Nanobody variants against a bacterial GYD domain-containing protein

The starting design was a nanobody (VHH) modelled against a mostly helical surface of a bacterial GYD domain-containing protein. Nothing was measured: every structure and outcome described here came from computational prediction.

Target sequence: MKVVTIGSYSQAGLAALADATYEQRRAAMDELYSACGGKIIDYFFCDGDADFIAIAEVPSREVNKGMLNNALATGATVNLRSWYEIDLSAVTESQRKARDTFKPITE

Starting binder sequence: EVQLVESGGGLVQPGGSLTLSCAASGFTILMDSMAWYRQAPGKKRELVAYISFFGSTKYMDSVKGRFTISRDNAKNSVYLQMNSLRAEDTAVYYCAKVKLSKKDLGEDGADYWGQGTLVTVSS

Modelled complex:
Amino acid sequence: MKVVTIGSYSQAGLAALADATYEQRRAAMDELYSACGGKIIDYFFCDGDADFIAIAEVPSREVNKGMLNNALATGATVNLRSWYEIDLSAVTESQRKARDTFKPITE
Amino acid sequence: EVQLVESGGGLVQPGGSLTLSCAASGFTILMDSMAWYRQAPGKKRELVAYISFFGSTKYMDSVKGRFTISRDNAKNSVYLQMNSLRAEDTAVYYCAKVKLSKKDLGEDGADYWGQGTLVTVSS
């Protein structure tokens, strides 16, 4: 399943980052995701509310959550948030069922 | 200056145990993958154990179940617990900061090496 993860470096992580190249960080992220059965689609550093964005495929929400928990536990990153791919057809099917079951109160 | 300093080597009997330590200075290991390599006389340096920056480990087949690599980011240190030592484990052991490339390519796998600590397993 596709997932977008946004995160930032802690103060210690930023200090460690000073000597890094993009290629080193991308290779490290490739290793991390591959070890968990996933893969990076795209990874880039950004100027904004977060320091980096990772677009990836992961086997499950649980695998991704475990990876994020471990990343937070290392102390290098903070504020990790993920958005998961959702099946729009399944969502709209449920929406139609709710609409068709729910009848407005009429007077 | 980047330095990796190994300690804990020595002479031990077959079946014995040793713990090797590697203290890093001049950089933090927080976001780096680290490894132990060894070199026996007349042989190429070979990967013994690997630990990623996120804690995943790999071992050469001949040491699996006997050796354990670990890291302590707060102490900026990496460790190798060696149990059930055999004569074949006799070598100089090196702590290493792993190169960008993660392929297990043998003797050229690291950006920085320590000076090494000698482990001798002998009766």
């Amino acid at each position: 399943m596709k997932v977008v993860t946004i995160g930032s470096y802690s103060q210690a992580g930023l200090a460690a980052l000073a000597d890094a190249t993009y290629e080193q960080r991308r290779a490290a992220m490739d290793e991390l995701y591959s070890a968990c059965g996933g893969k990076i689609i795209d990874y880039f550093f950004c100027d904004g509310d977060a320091d980096f964005i990772a677009i990836a495929e992961v086997p499950s929400r649980e695998v991704n959550k475990g990876m994020l928990n471990n990343a937070l536990a290392t102390g290098a990153t903070v504020n990790l948030r993920s958005w998961y791919e959702i099946d729009l057809s399944a969502v709209t099917e449920s929406q139609r069922k709710a609409r068709d079951t729910f009848k407005p109160i009429t007077e | 200056e980047v330095q990796l300093v190994e300690s804990g080597g020595g002479l031990v009997q077959p079946g014995g145990s040793l713990t090797l330590s590697c203290a890093a200075s001049g950089f933090t290991i927080l976001m780096d993958s680290m490894a132990w390599y060894r070199q026996a006389p007349g042989k190429k340096r070979e990967l013994v154990a690997y630990i990623s920056f996120f804690g995943s480990t790999k071992y050469m087949d001949s040491v699996k179940g006997r050796f354990t690599i670990s890291r302590d980011n707060a102490k900026n240190s990496v460790y190798l617990q060696m149990n059930s030592l055999r004569a074949e484990d006799t070598a100089v052991y090196y702590c290493a900061k792993v190169k960008l490339s993660k392929k297990d390519l043998g003797e050229d796998g690291a950006d920085y090496w320590g000076q090494g600590t000698l482990v001798t397993v002998s009766s």

Residues are numbered sequentially along each chain, not by an antibody scheme. In the binder's CDR1, Thr28 rested on target Ala16, and Leu30 on target Ala12 and Ala76. Binder Met31 lay among target Tyr9, Ala16, Leu17, Arg25 and Ala76, with a backbone hydrogen bond to Arg25. In CDR2, Tyr50 hydrogen-bonded to target Glu31, and Phe53 covered target Ala28 and Leu32. Binder Phe54 lay against target Glu31, Leu32 and Ala35, with a backbone hydrogen bond to Asn70. From CDR3, Leu100 met target Gln24 and Lys102 met target Glu31.

Each variant was built on and compared with the template, meaning the best design up to that point.

Variant 1. L30Y/F54N was predicted to make the binder far looser than the template. No reliable pose emerged. Binder Leu30 had fitted against small target alanines, where tyrosine may have been too bulky, while asparagine lacked the ring that Phe54 had laid on target Leu32 and Ala35. Either replacement could have been responsible.

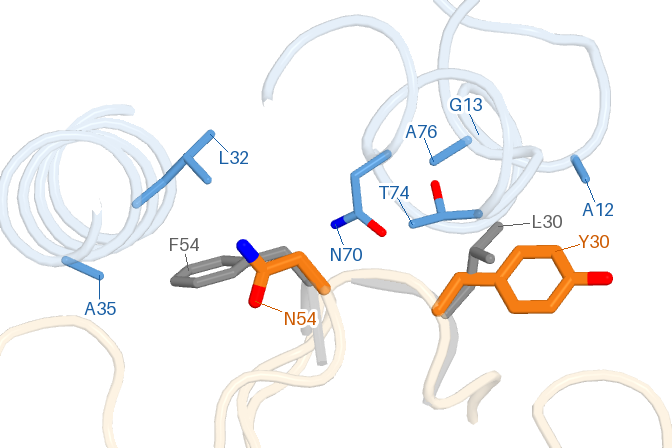
L30Y/F54N laid onto the template's pose, with old side chains in gray, new ones in orange, and target residues including Ala12, Leu32, Ala35 and Ala76 in blue. Only one of the repeated predictions is pictured each time, with dashes for its possible hydrogen bonds; some don't hold up in repeat predictions, and the text doesn't count them.

Variant 2. With T28V/L30N, the binder ranked far below the template in predicted binding. It could not be placed with confidence. Valine roughly preserved the shape of binder Thr28 beside target Ala16, whereas asparagine brought a polar amide to the nonpolar contact with target Ala12 and Ala76. Chemistry made L30N the likelier cause, though it was not isolated.

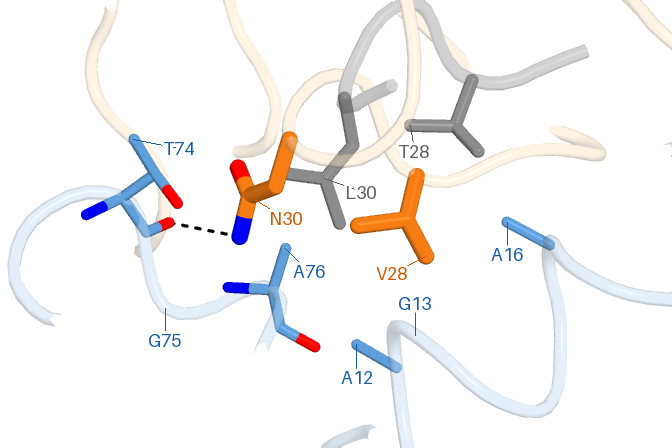
T28V/L30N near target Ala12, Ala16 and Ala76.

Variant 3. Tried F53M/L100M; binding to the target held about steady, per the model. Binder Met53 only grazed target Arg25, Ala28, Thr74 and Ala76, and Met100 kept the contact with target Gln24. Binder Phe54 traded target Glu31 and Ala35 for Ala28 and Ala71. The Phe53 ring, formerly on target Ala28 and Leu32, therefore seemed dispensable. The template stayed unchanged.

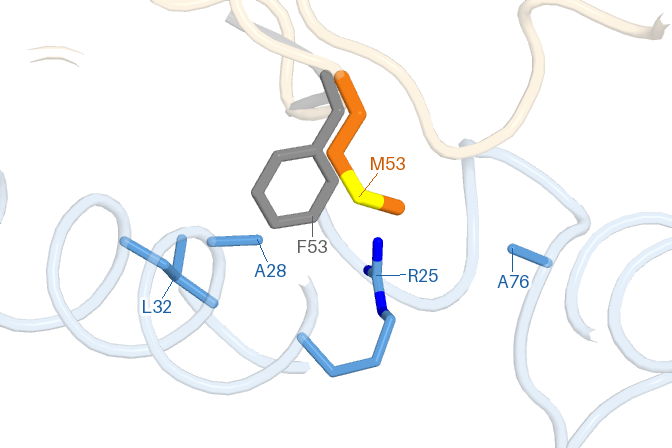
F53M with target Arg25, Ala28, Leu32 and Ala76.

Variant 4. L30Y/S52T made the modelled binding far looser than the template's. There was no dependable pose to inspect. Binder Ser52 had only brushed target Glu31, and threonine was a modest change. The replacement shared with variant 1 pointed toward crowding by tyrosine at target Ala12 and Ala76.

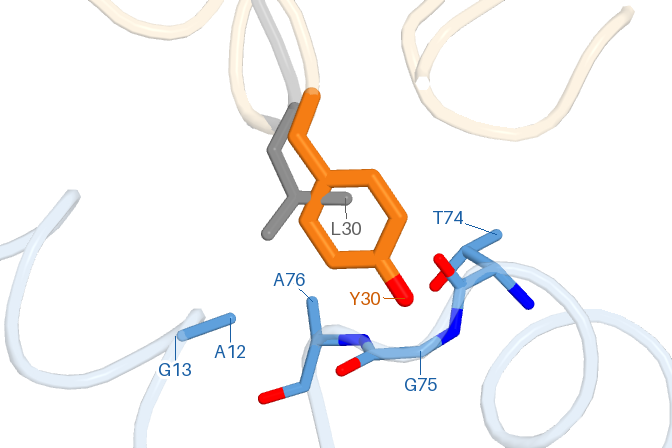
L30Y overlaid on the template's pose, beside target Ala12, Gly13, Gly75 and Ala76.

Variant 5. With M31E/L100H, the design was predicted to rank far below the template as a binder. Its placement was uncertain. Glutamate would have put a charge where binder Met31 had nestled against target Tyr9, Ala16 and Leu17, probably a costly burial even with Arg25 nearby. Histidine may also have disturbed the contact of binder position 100 with target Gln24.

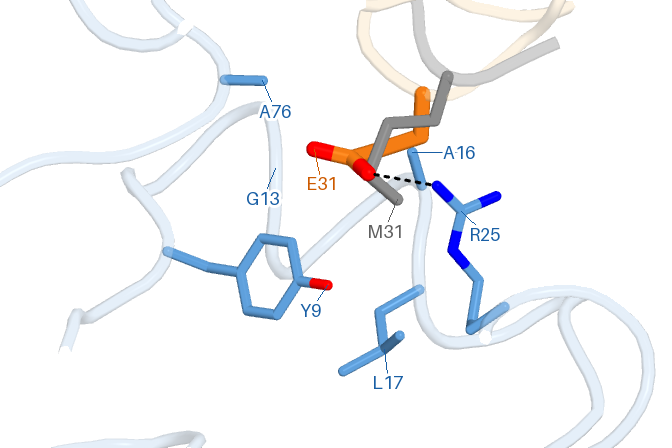
M31E among target Tyr9, Ala16, Leu17 and Arg25.

Variant 6. Tried M31L/K102A; predicted binding rose sharply. Binder Leu31 kept the packing on target Tyr9, Ala16, Leu17 and Arg25 and the backbone hydrogen bond, giving up Ala76. Binder Ala102 hardly reached target Glu31, where lysine had packed. These contacts did not explain so large a gain, although the less flexible leucine may have settled more readily into the pocket. Both replacements entered the template.

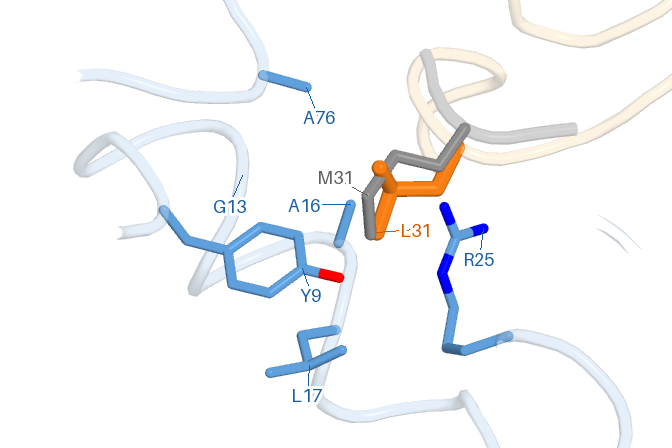
M31L with target Tyr9, Ala16, Leu17, Arg25 and Ala76.

Variant 7. F54N/S101Y gave a binder computed to be far looser than the new template. The model found no convincing arrangement. As in variant 1, asparagine removed the binder's aromatic cover over target Leu32 and Ala35. Binder Ser101 had only skimmed target Ala27, but a clash from the larger tyrosine could not be excluded.

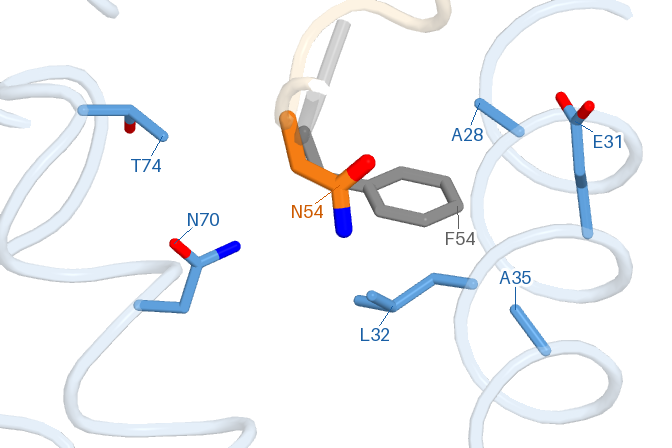
F54N laid onto the template's pose, with target Glu31, Leu32, Ala35 and Asn70.

Variant 8. With T28M/L31K, the binder fell far below the template in predicted binding. The new contacts could not be read reliably. Binder Thr28 had by then been marginal at target Ala16, so suspicion fell on the lysine, whose charge would have entered the largely nonpolar pocket that Leu31 had filled.

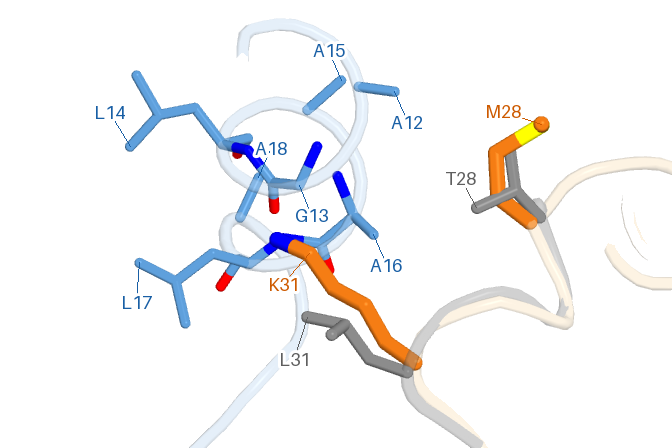
T28M/L31K superposed on the template's pose, near target Ala12, Ala16 and Leu17.

Variant 9. Tried L31Y/K99S; binding dropped steeply, per the model. No trustworthy pose resulted. Tyrosine was plausibly too large for the space binder Leu31 had occupied beside target Tyr9 and Leu17. Binder Lys99 had made only glancing contact with target Gln24, though losing its charge may have contributed.

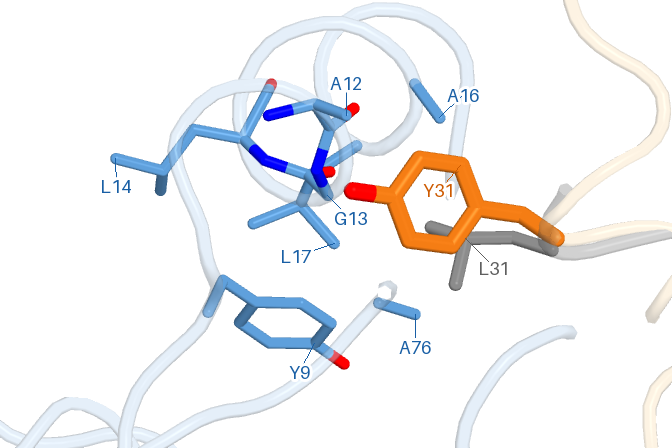
L31Y laid onto the template's pose, among target Tyr9, Ala16 and Leu17.

Variant 10. L31A/F54T was predicted to loosen binding greatly relative to the template. The binder had no well-defined position. Both side chains shrank: alanine would have underfilled the pocket at target Leu17, and threonine would have covered less of target Leu32. Lost nonpolar packing was a reasonable explanation at either site.

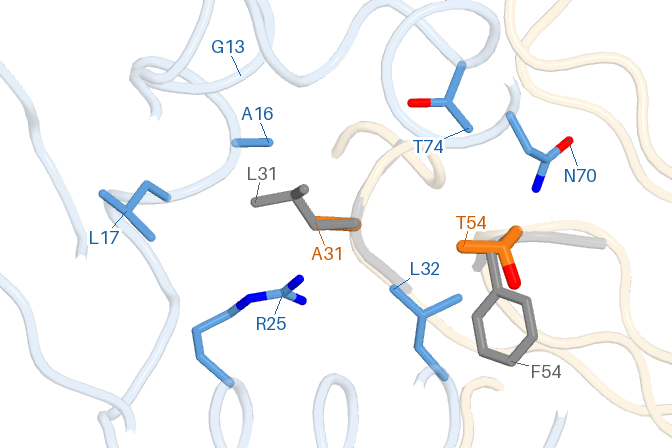
L31A/F54T overlaid on the template's pose, with target Leu17, Arg25, Leu32 and Asn70.

Variant 11. With L30W/D111Y, the modelled binder ranked far below the template. Its pose was unresolved. Binder Leu30 had sat against target Ala12, Gly75 and Ala76, close to the target backbone, which probably left little room for tryptophan. Binder Asp111 had scarcely touched target Gln24, and its share of the loss was unknown.

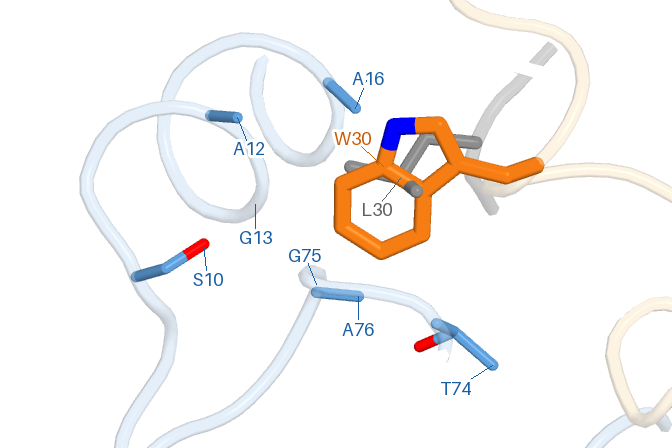
L30W laid onto the template's pose, beside target Ala12, Gly75 and Ala76.

Variant 12. Tried L30Y/L100I; computed binding fell sharply. Again the complex could not be modelled confidently. Isoleucine was a conservative replacement for binder Leu100, which had lain along target Glu23, Gln24 and Ala27. Tyrosine at binder position 30 had now fared badly with three different partners, strengthening the inference that it did not fit.

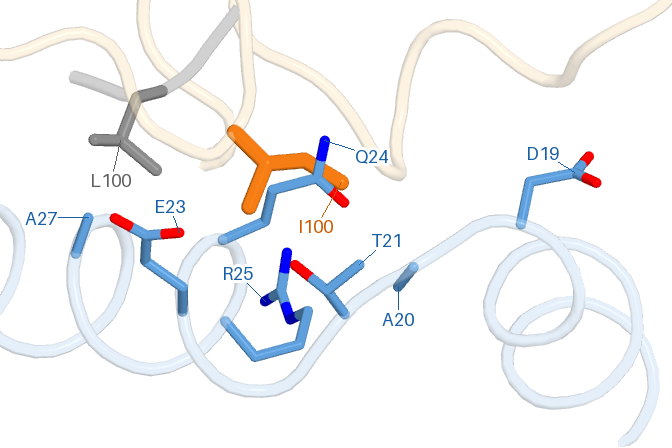
L100I superposed on the template's pose, near target Glu23, Gln24 and Ala27.

Variant 13. F53Q/K99R was predicted to make the binder tighter than the template. Where binder Phe53 had rested on target Ala28, Gln53 hydrogen-bonded to target Arg25. Binder Arg99 formed a salt bridge with target Glu23 in place of lysine's faint touch on Gln24. Binder Asp32 also gained a hydrogen bond to target Gln24, and binder Phe54 shifted from target Glu31 and Ala35 to Ala28 and Ala71. That shift had come without benefit in variant 3, so the new polar contacts seemed the better explanation. Both replacements were carried forward.

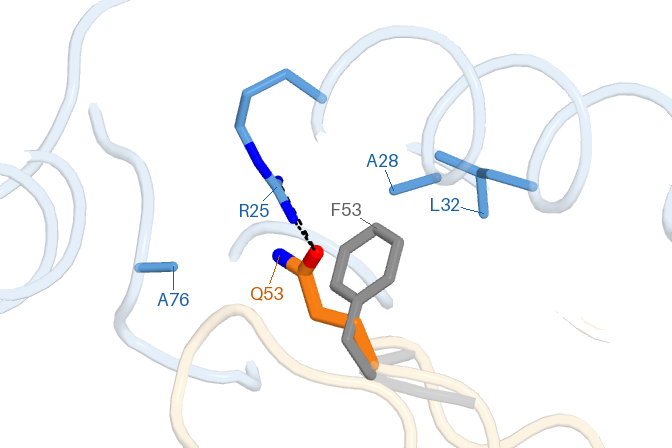
F53Q with target Arg25, Ala28 and Leu32.

Variant 14. With L31M/L100G, the design ranked below the template in predicted binding. Binder Met31 kept leucine's contacts and regained target Ala76. Binder Gly100 lost the packing along target Glu23, Gln24 and Ala27, retaining just a trace at Ala27, and the salt bridge from binder Arg99 to target Glu23 disappeared. Removing the Leu100 side chain may have loosened CDR3, but the return to methionine could also have undone part of variant 6's gain.

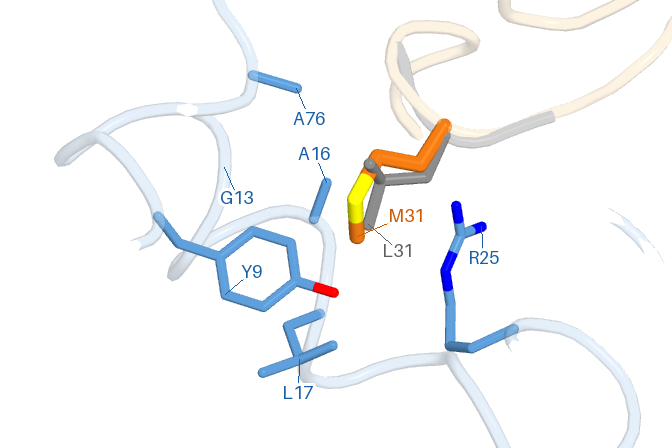
L31M among target Tyr9, Leu17, Arg25 and Ala76.

Variant 15. Tried L30M/Y50N; binding to the target dropped, per the model. Binder Met30 retained target Ala12 and Ala76 and added Gly75. Binder Asn50 made no lasting contact, losing tyrosine's hydrogen bond and packing with target Glu31. The binder's Arg99 salt bridge also went, as did the contacts of Leu100 with target Ala27 and Ser101 with target Glu31. The shorter side chain at position 50 looked the likelier cause.

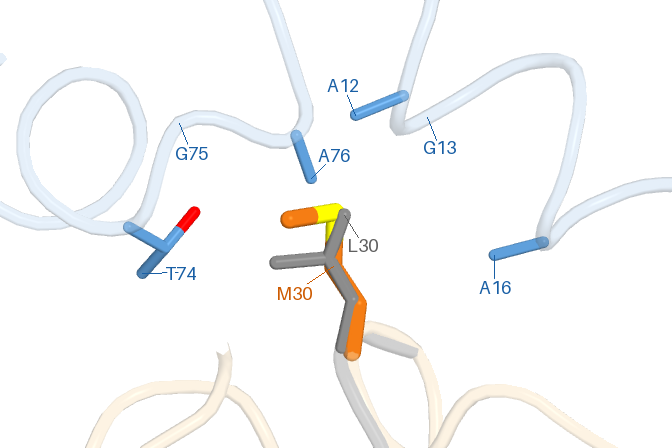
L30M beside target Ala12, Gly75 and Ala76.

Variant 16. L31Y/F54V left the binder far looser than the template in the prediction. No credible pose was obtained. Tyrosine probably overfilled the pocket that had held binder Leu31, while valine lacked the reach of Phe54 across target Ala28, Leu32 and Ala71. Their effects could not be separated.

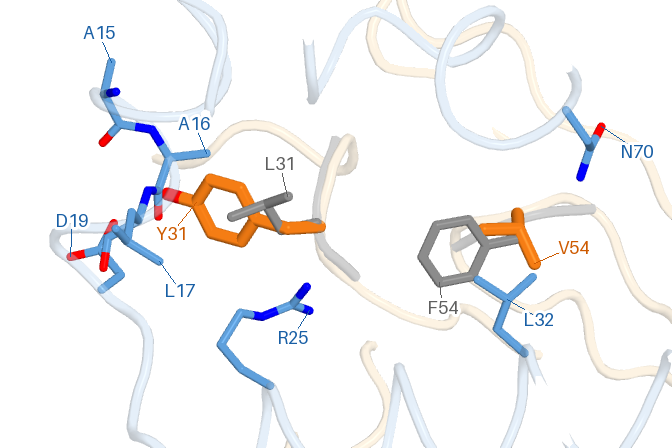
L31Y/F54V laid onto the template's pose, with target Leu17, Arg25, Leu32 and Asn70.

Variant 17. With S56L/A102F, the binder ranked above the template in predicted binding. Binder Ser56 had made no stable contact, whereas Leu56 lay against target Glu31 and Ala35, the surface Phe54 had left in variant 13. Binder Phe102 kept alanine's backbone hydrogen bond to target Glu31, and binder Phe54 lost target Ala28. The added packing suggested that Leu56 helped, although neither replacement was tested alone. Both were kept.

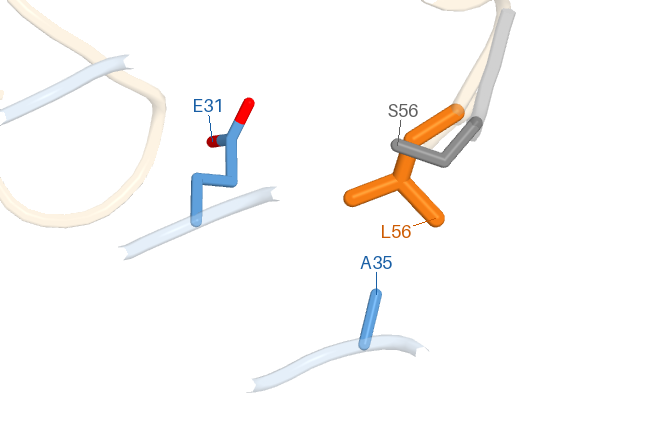
S56L with target Glu31 and Ala35.

Variant 17 was the best design overall. It carried M31L/F53Q/S56L/K99R/K102F relative to the start, had a confidently modelled interface, and was predicted to bind far better than the starting design.

Final binder sequence: EVQLVESGGGLVQPGGSLTLSCAASGFTILLDSMAWYRQAPGKKRELVAYISQFGLTKYMDSVKGRFTISRDNAKNSVYLQMNSLRAEDTAVYYCAKVRLSFKDLGEDGADYWGQGTLVTVSS

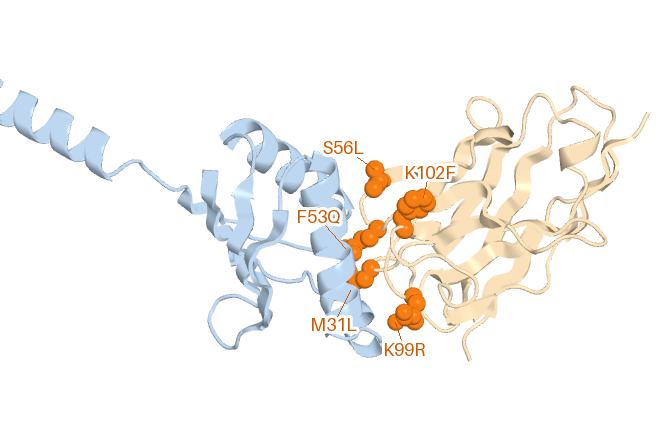
The whole final complex, with the target in pale blue, the binder in pale orange, and side chains that differ from the start as orange spheres.

For this target, the predictions favored a nonpolar core at binder positions 30, 31 and 54. Leucine suited position 30, against target Ala12 and Ala76, and position 31, among target Tyr9, Ala16, Leu17 and Arg25. Methionine preserved the pose at either site, but the highest-ranked designs had leucine. Phenylalanine suited position 54, over target Leu32 and Ala71.

Around that core, the favored designs paired binder Tyr50 with target Glu31 and binder Gln53 with target Arg25. They laid binder Leu56 on target Glu31 and Ala35, and binder Leu100 along target Glu23, Gln24 and Ala27. Binder Arg99 could reach target Glu23, though that salt bridge came and went, and position 102 bonded through its backbone, leaving its side-chain preference unclear.

The predictions argued against large aromatics or asparagine at binder position 30; charged residues, alanine or tyrosine at 31; smaller side chains at 54; and shortening Tyr50 or Leu100. Because every variant carried two replacements, these preferences remained inferences from the series as a whole.